Substitutions in an antibody Fv against a CoA-binding protein

How do you grip a surface of loops and short strands where acids, bases, small nonpolar patches and backbone groups lie side by side? Each polar group a binder covers gives up water and needs a partner in return. That is the problem posed by this site on a CoA-binding protein from the Terrabacteria group. No experiment stands behind what follows: structures and binding outcomes alike are predictions.

The target, possibly one domain of the protein: MLITQNDTALRNLLTSAHVIAVVGHSDRPYRTSYQIAAYLRRVGYKVYPVNPEISSVDGEICYPSLADVPEPIDIVNVFRRSEFLADVVEQAAKVKAKAVWAQLGVESKAAVTAAEVAHLPLIMDACIKVVHRNLIG

The starting Fv: VH: QVQLKQSGPGLVQPSQSLSITCTVSGFSLTSASVHWVRQSPGKGLEWLGVIWGNGYTRYNTPFTSRLSINKDNSKSQVFFKMNSLQSNDTAIYYCAREGPGGGTDLDYWGQGTLVTVSA VL: DILLTQSPVILSVSPGERVSFSCRASQSVSIALHWYQQRTNGSPRLLIKYASTLADGIPSRFSGSGSGTDFTLSINSVESEDIADYYCQQVHNGVYTFGAGTKLELK

The predicted pose of the binder on its target:
Amino acid sequence: MLITQNDTALRNLLTSAHVIAVVGHSDRPYRTSYQIAAYLRRVGYKVYPVNPEISSVDGEICYPSLADVPEPIDIVNVFRRSEFLADVVEQAAKVKAKAVWAQLGVESKAAVTAAEVAHLPLIMDACIKVVHRNLIG
Amino acid sequence: QVQLKQSGPGLVQPSQSLSITCTVSGFSLTSASVHWVRQSPGKGLEWLGVIWGNGYTRYNTPFTSRLSINKDNSKSQVFFKMNSLQSNDTAIYYCAREGPGGGTDLDYWGQGTLVTVSA
Amino acid sequence: DILLTQSPVILSVSPGERVSFSCRASQSVSIALHWYQQRTNGSPRLLIKYASTLADGIPSRFSGSGSGTDFTLSINSVESEDIADYYCQQVHNGVYTFGAGTKLELK
């Protein structure tokens, strides 16, 4: 269920979250997914990079899937094309993540349906760093 | 360079509390996680818990009722407190840093604090 | 909780020999398996992370392999400074566990 416009729900999610999986995390420092993950680490989140196409980020492990992350995930932060978002929502539900947060330009009607079926909070087309700065920071 | 240095008591009476301070250097507590592990002849290496960069804690299930981990980011200090010690809590207690990124390895360890609980 | 079983309990070798340490997980941990060395009176020291990646400053005579449930640490030519206890460690559902260790000693 969409919570993108609900500042109270977003603030509560960001303050209660501790573990974030960044799906589509890049190994290139100039890419947005890398820079957003770095911000999330700086403000105190434990960040797991998830990308089946790379094995490491800065010499540290990159996990091939959400199922490989070795602890419960609070937020799945998505840097994938919109056509993959529903699939990511379904995988997030399988690992019992608390929310899916799709970045700027990532949105899908199929993902909204998947999130409603799974009773999984969904944010779309919003930068987690910008929202964190505005609501927490 | 990364270092973790531990304070600590030596001898503790039964049912008393244990307090250990882990002072870190070479990294920031706001963006790193610190774990506590103990080592005893009976149980070997045993994970006790973690404090994350944002201050959230997770404790191993047997210790949830008597373990408290806190920190002061500005002093680069992590505080370990365990209540109601008994003789089987005799062990060397370590603080250790979690590897960066998505790490689950413990890449730097303190020197250890030997804690003896008198019979 | 995942049980890590290390074997053998003791390895006795001569300097220069190749040695292998076994760690078996009760269920798959993928590659999230790490190895530590502990010398007498010392703290654990990270050797291998993620089954096969050498930690910073670790000599190349150390190597690791495996995935899933079966993992091996190897020293291709044992030196006297390698006399220590060796432990494996994993994480599952946020719970960290260690093996009981393997002692390496000289003949």

H: and L: mark the binder's heavy and light chains, and unprefixed residues are the target's. Numbering is sequential along each chain. A script chooses the substitutions and applies them to the best design so far, which we call the template.

Trial 1. We begin with H:Ser31Ala and L:Lys49Gln. The serine, in CDR-H1, grazes Arg41 and Arg42, while the framework lysine forms a salt bridge with Glu60. Against the template, the pair is predicted to leave a much poorer binder. The alanine still grazes the arginines, but the glutamine only brushes Gly59 and Glu60. Losing the positive charge beside Glu60 is the likelier cause, though neither change is tested alone.

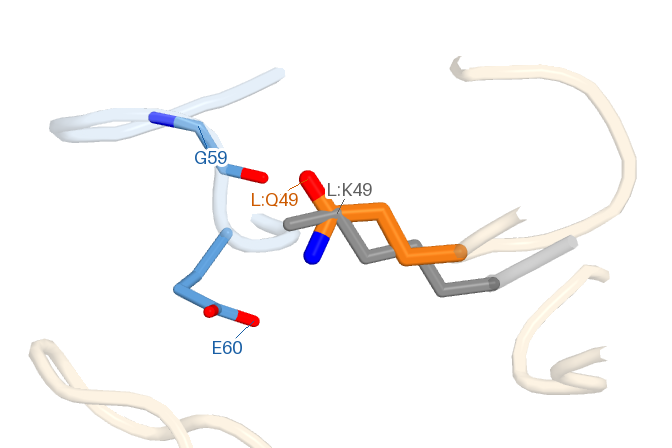
L:Lys49Gln beside Gly59 and Glu60, with the old side chain in gray, the new one in orange and target residues in blue. Throughout, dashed lines are the polar contacts of just the one model drawn; some don't hold up in repeat predictions, and the text doesn't count them.

Trial 2. Next come H:Ser31Gly, L:Tyr50Phe and L:Gly94Pro. The serine skims the same arginines, the CDR-L2 tyrosine rests on Ile61, and the CDR-L3 glycine makes a backbone hydrogen bond with Pro70. This variant is predicted to bind far less avidly than the template. It has no reliable placement on the target, so we have no new contacts to read. Proline lacks a backbone NH and restricts the loop, which makes it one suspect.

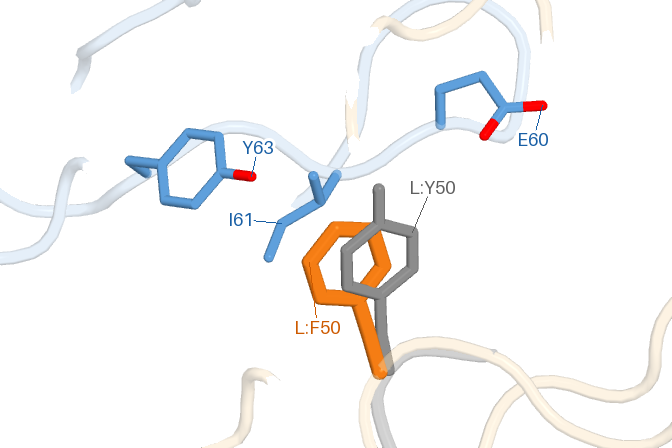
L:Tyr50Phe, overlaid on the template's pose, with Glu60, Ile61 and Tyr63.

Trial 3. Now take H:Ser31Arg, at the edge of Arg41 and Arg42, with H:Gly102Ala in CDR-H3, where the backbone hydrogen-bonds to Tyr63. So edited, the binder is expected to bind much less strongly. No dependable complex emerges. An arginine may be repelled by the target's arginines, or the added methyl may disturb the loop.

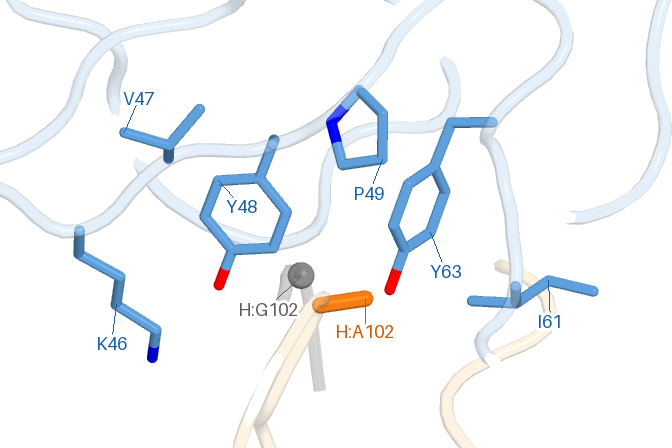
H:Gly102Ala near Lys46, Tyr48, Ile61 and Tyr63.

Trial 4. H:Trp52Gln replaces a CDR-H2 ring that lies against His18 and Val19. Predicted affinity rises above the template's. The glutamine hydrogen-bonds to the backbone of His18, and in this version of the loop that polar contact apparently outweighs the lost packing. This variant becomes the template.

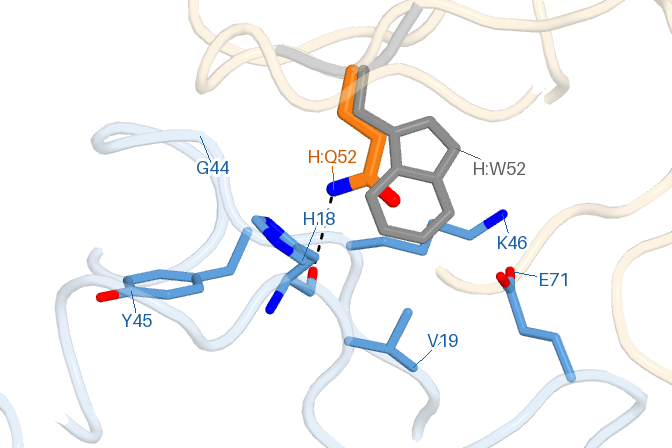
H:Trp52Gln beside His18, Val19 and Lys46.

Trial 5. Here we have H:Gln52Asn, H:Asn54Ser and L:Gly94Lys. The glutamine bonds to the His18 backbone, the CDR-H2 asparagine sits against Gly44 and pairs with its backbone, and the glycine pairs with Pro70. Their predicted effect is to weaken binding greatly. The model cannot place the variant with any certainty. The shorter side chains may fall short of their partners, or lysine may suit CDR-L3 badly.

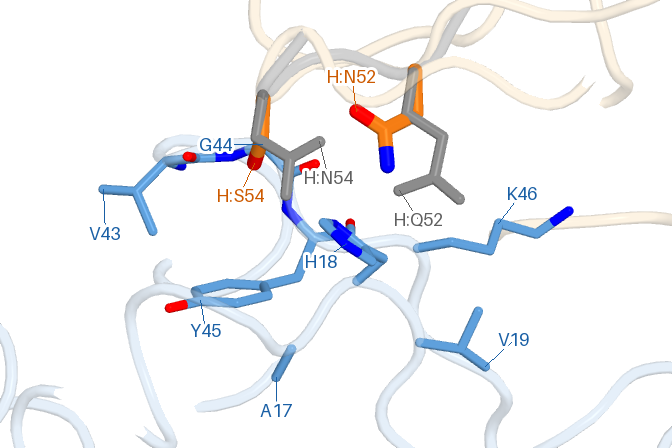
H:Asn54Ser and H:Gln52Asn, overlaid on the template's pose, near Ala17, His18, Val19 and Gly44.

Trial 6. H:Gly53Tyr and H:Gly103Phe put rings on two glycines. The first, in CDR-H2, just reaches Gly44, and the second, in CDR-H3, hydrogen-bonds through its backbone to Lys46. With these introduced, the design becomes a far weaker binder in the model. No trustworthy pose is found. Where the main chain approaches the target this closely, there may be no room for a ring.

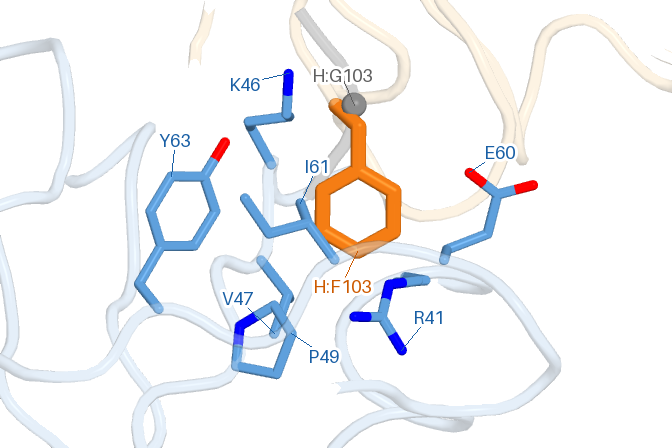
H:Gly103Phe, overlaid on the template's pose, near Lys46, Val47, Pro49 and Ile61.

Trial 7. We turn to H:Glu98Phe and L:Ser30Thr. The CDR-H3 glutamate lies against Lys46 and forms a salt bridge with it, whereas the CDR-L1 serine hardly reaches Asp68. Against the template, these are predicted to leave a much poorer binder. Its position on the target is unresolved. Depriving Lys46 of its counter-charge seems a likelier cause than the mild peripheral change.

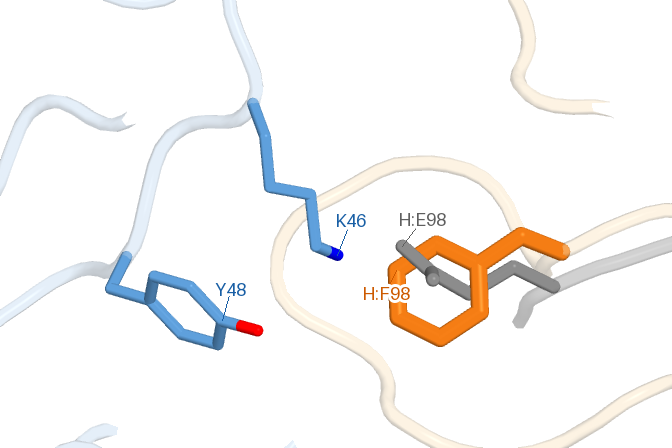
H:Glu98Phe with Lys46 and Tyr48.

Trial 8. This trial combines H:Tyr56Asn, L:Asn93Gly and L:Gly94Tyr. The CDR-H2 tyrosine leans on His18, and both CDR-L3 residues hydrogen-bond to Pro70, backbone to backbone. The variant is modelled as binding far less avidly than the template. It settles into no convincing pose. A bulky ring at L:94 could disrupt the backbone pairing, but we cannot separate the three effects.

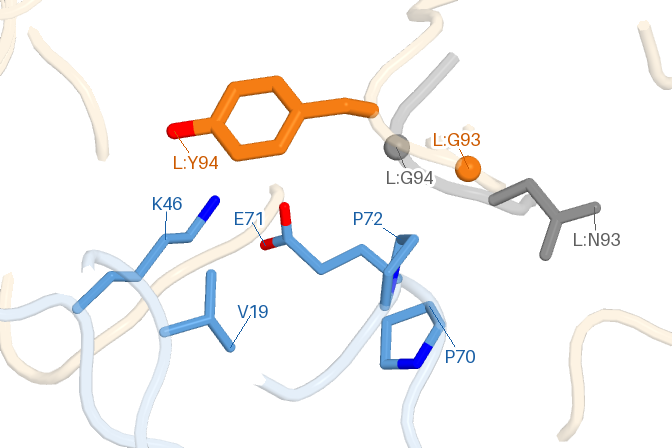
L:Gly94Tyr and L:Asn93Gly near Pro70, Glu71 and Pro72.

Trial 9. Consider H:Gly103Gln, L:Tyr50Phe and L:Gly94Leu. The glycines bond through their backbones to Lys46 and Pro70 respectively, and the tyrosine covers Ile61. With these changes, the binder is expected to bind much less strongly. Again there is no reliable complex to inspect. Proline, lysine, tyrosine and leucine at L:94 have all accompanied large predicted losses, suggesting a need for glycine, although each came with other substitutions.

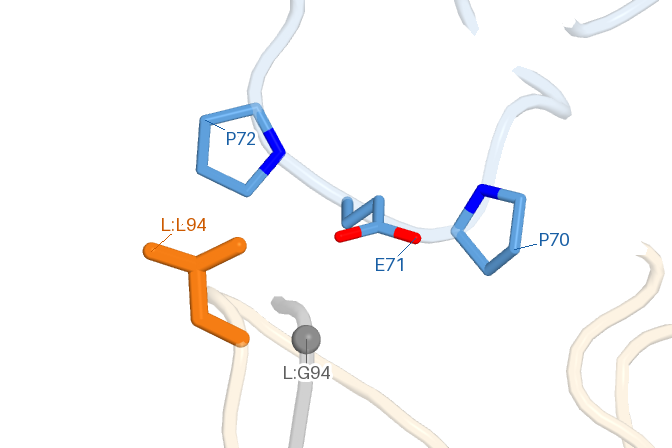
L:Gly94Leu near Pro70, Glu71 and Pro72.

Trial 10. Next are H:Asp105Gln and L:Asn93Gly. The CDR-H3 aspartate sits close to the likewise negative Glu60, and the asparagine uses its backbone to bond to Pro70. Affinity probably rises above the template's, according to the prediction. H:Gln105 hydrogen-bonds to Glu60, L:Gly93 keeps the Pro70 bond, and the backbone of H:Gly101 gains a bond to Lys46. Turning repulsion into a hydrogen bond is the natural explanation, though the glycine may contribute. Both substitutions pass into the template.

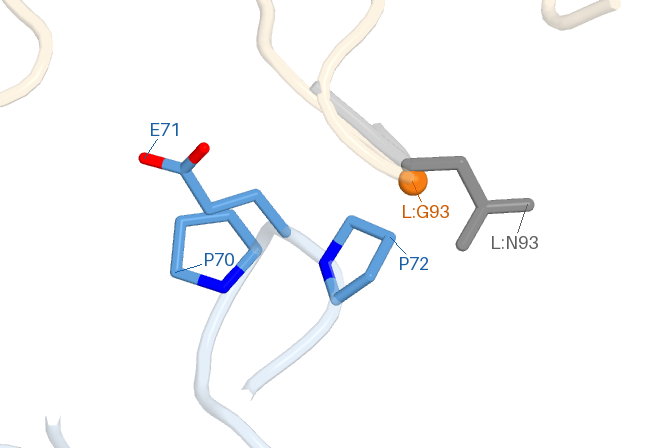
L:Asn93Gly near Pro70, Glu71 and Pro72.

Trial 11. H:Gln52Trp, H:Asn54Thr and H:Tyr56Gly all fall in CDR-H2. The glutamine bonds to the His18 backbone, the asparagine lies against Gly44 and bonds to its backbone, and the tyrosine rests on His18. Their computed effect is to strengthen binding. The restored tryptophan covers His18 and Val19. The threonine keeps the Gly44 bond, hydrogen-bonds to His18 and nestles against His18, Gly44 and Tyr45, while H:Gly56 scarcely reaches His18. H:Thr30 and H:Gly53 gain backbone bonds to Gly44, and H:Ser31 settles against Arg42, although H:Thr104 loses its packing with Tyr48. Perhaps smaller neighbors let the loop seat more closely, so that the preferred residue at H:52 depends on its surroundings. All three are carried forward.

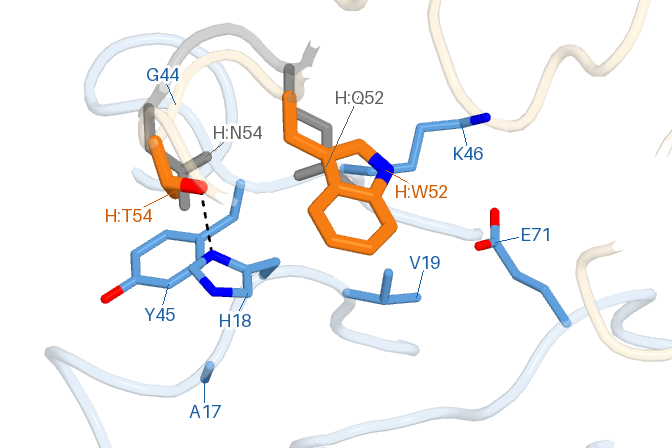
H:Asn54Thr and H:Gln52Trp with His18, Val19, Gly44 and Tyr45.

Trial 12. Now we apply H:Thr54Ser, H:Gly102Asn and H:Thr104Lys. H:Thr54 engages His18, Gly44 and Tyr45, the glycine backbone bonds to Tyr63, and H:Thr104 in CDR-H3 grazes Tyr48, Tyr63 and Pro70. Once these are introduced, we have a far weaker predicted binder. The pose shifts. The asparagine meets Tyr48 and hydrogen-bonds to Glu60 and Ile61, and the lysine forms a salt bridge with Glu71. But the serine holds no lasting contact, H:Thr30 loses Gly44, H:Ser31 loses Arg42, and H:Trp52 leaves Val19. The new CDR-H3 contacts evidently do not repay what the other heavy-chain loops give up.

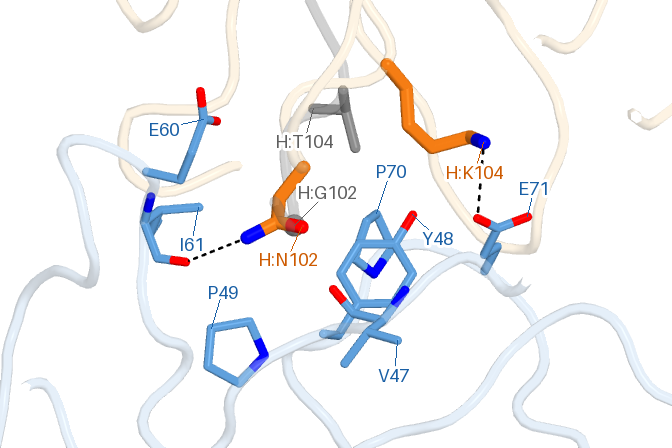
H:Gly102Asn and H:Thr104Lys near Tyr48, Glu60, Ile61 and Glu71.

Trial 13. H:Trp52Leu exchanges the ring on His18 and Val19 for a branched aliphatic group. Against the template, it is predicted to leave a poorer binder. Leucine touches His18 and Lys46 but no longer Val19. It plausibly offers neither tryptophan's broad face nor the hydrogen bond that glutamine supplied.

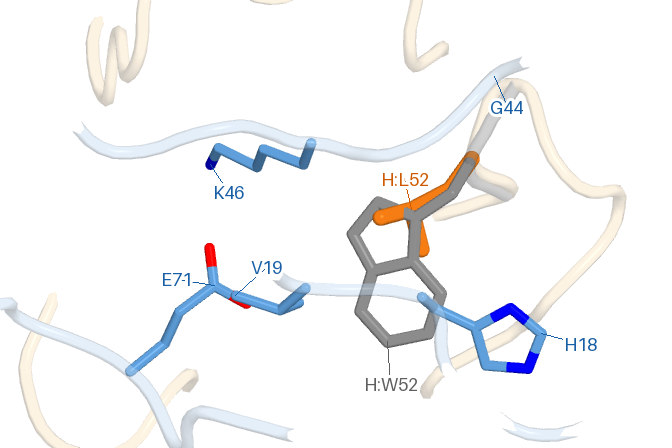
H:Trp52Leu with His18, Val19 and Lys46.

Trial 14. H:Thr54Phe replaces the residue that hydrogen-bonds to His18 and fits against His18, Gly44 and Tyr45. This variant is predicted to bind less avidly than the template. Phenylalanine keeps that packing and the Gly44 backbone bond, and even reaches Thr15, but the His18 hydrogen bond is gone. A compact polar residue seems to suit this spot better than extra nonpolar surface.

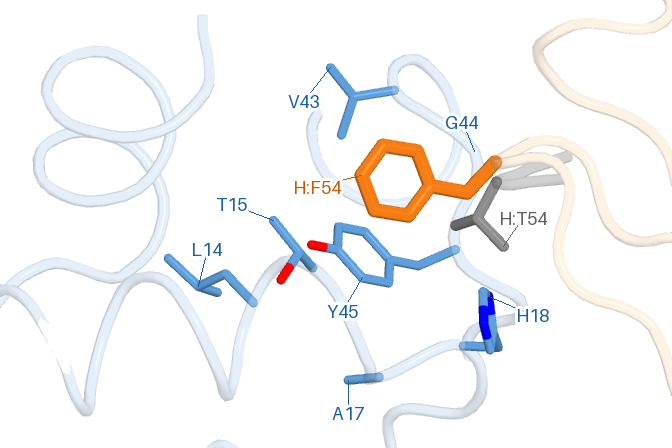
H:Thr54Phe near Thr15, His18, Gly44 and Tyr45.

The best design is therefore the one from trial 11. It differs from the start by H:Asn54Thr, H:Tyr56Gly, H:Asp105Gln and L:Asn93Gly, and it is predicted to bind far better, with a confidently modelled interface.

Its sequence: VH: QVQLKQSGPGLVQPSQSLSITCTVSGFSLTSASVHWVRQSPGKGLEWLGVIWGTGGTRYNTPFTSRLSINKDNSKSQVFFKMNSLQSNDTAIYYCAREGPGGGTQLDYWGQGTLVTVSA VL: DILLTQSPVILSVSPGERVSFSCRASQSVSIALHWYQQRTNGSPRLLIKYASTLADGIPSRFSGSGSGTDFTLSINSVESEDIADYYCQQVHGGVYTFGAGTKLELK

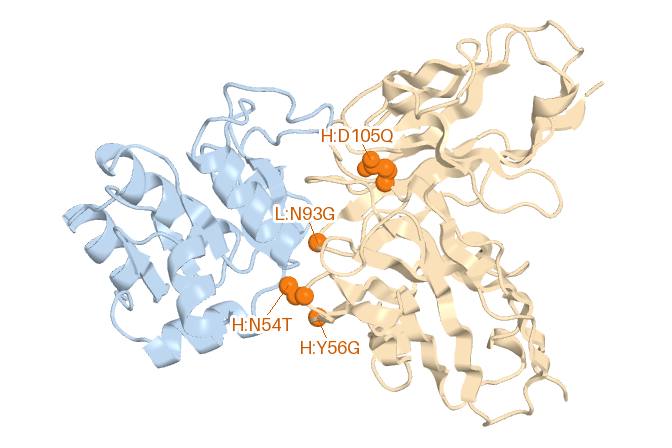
The final complex, with the target in pale blue, the binder in pale orange and side chains that differ from the start as orange spheres.

So what does this target want? Around His18, Val19 and Gly44, the predictions favor a close-fitting CDR-H2, with tryptophan at H:52 and threonine at H:54, accompanied by glycine at H:56. Leucine at H:52 and phenylalanine at H:54 each lower predicted binding on their own.

They also favor matched charges: H:Glu98 opposite Lys46, L:Lys49 opposite Glu60, and a neutral hydrogen-bonding residue at H:105 in place of an acid. H:Arg58 pairs with Glu71, L:Ile31 and L:Tyr50 cover Ile61, and L:Val91 rests on Pro70, though none of these is tested alone.

Finally, they favor keeping glycine at H:53, H:102, H:103 and L:94, where the backbone bonds to Gly44, Tyr63, Lys46 and Pro70 respectively. That evidence comes from combined substitutions, but it points consistently toward avoiding added bulk where the binder's main chain makes the contact.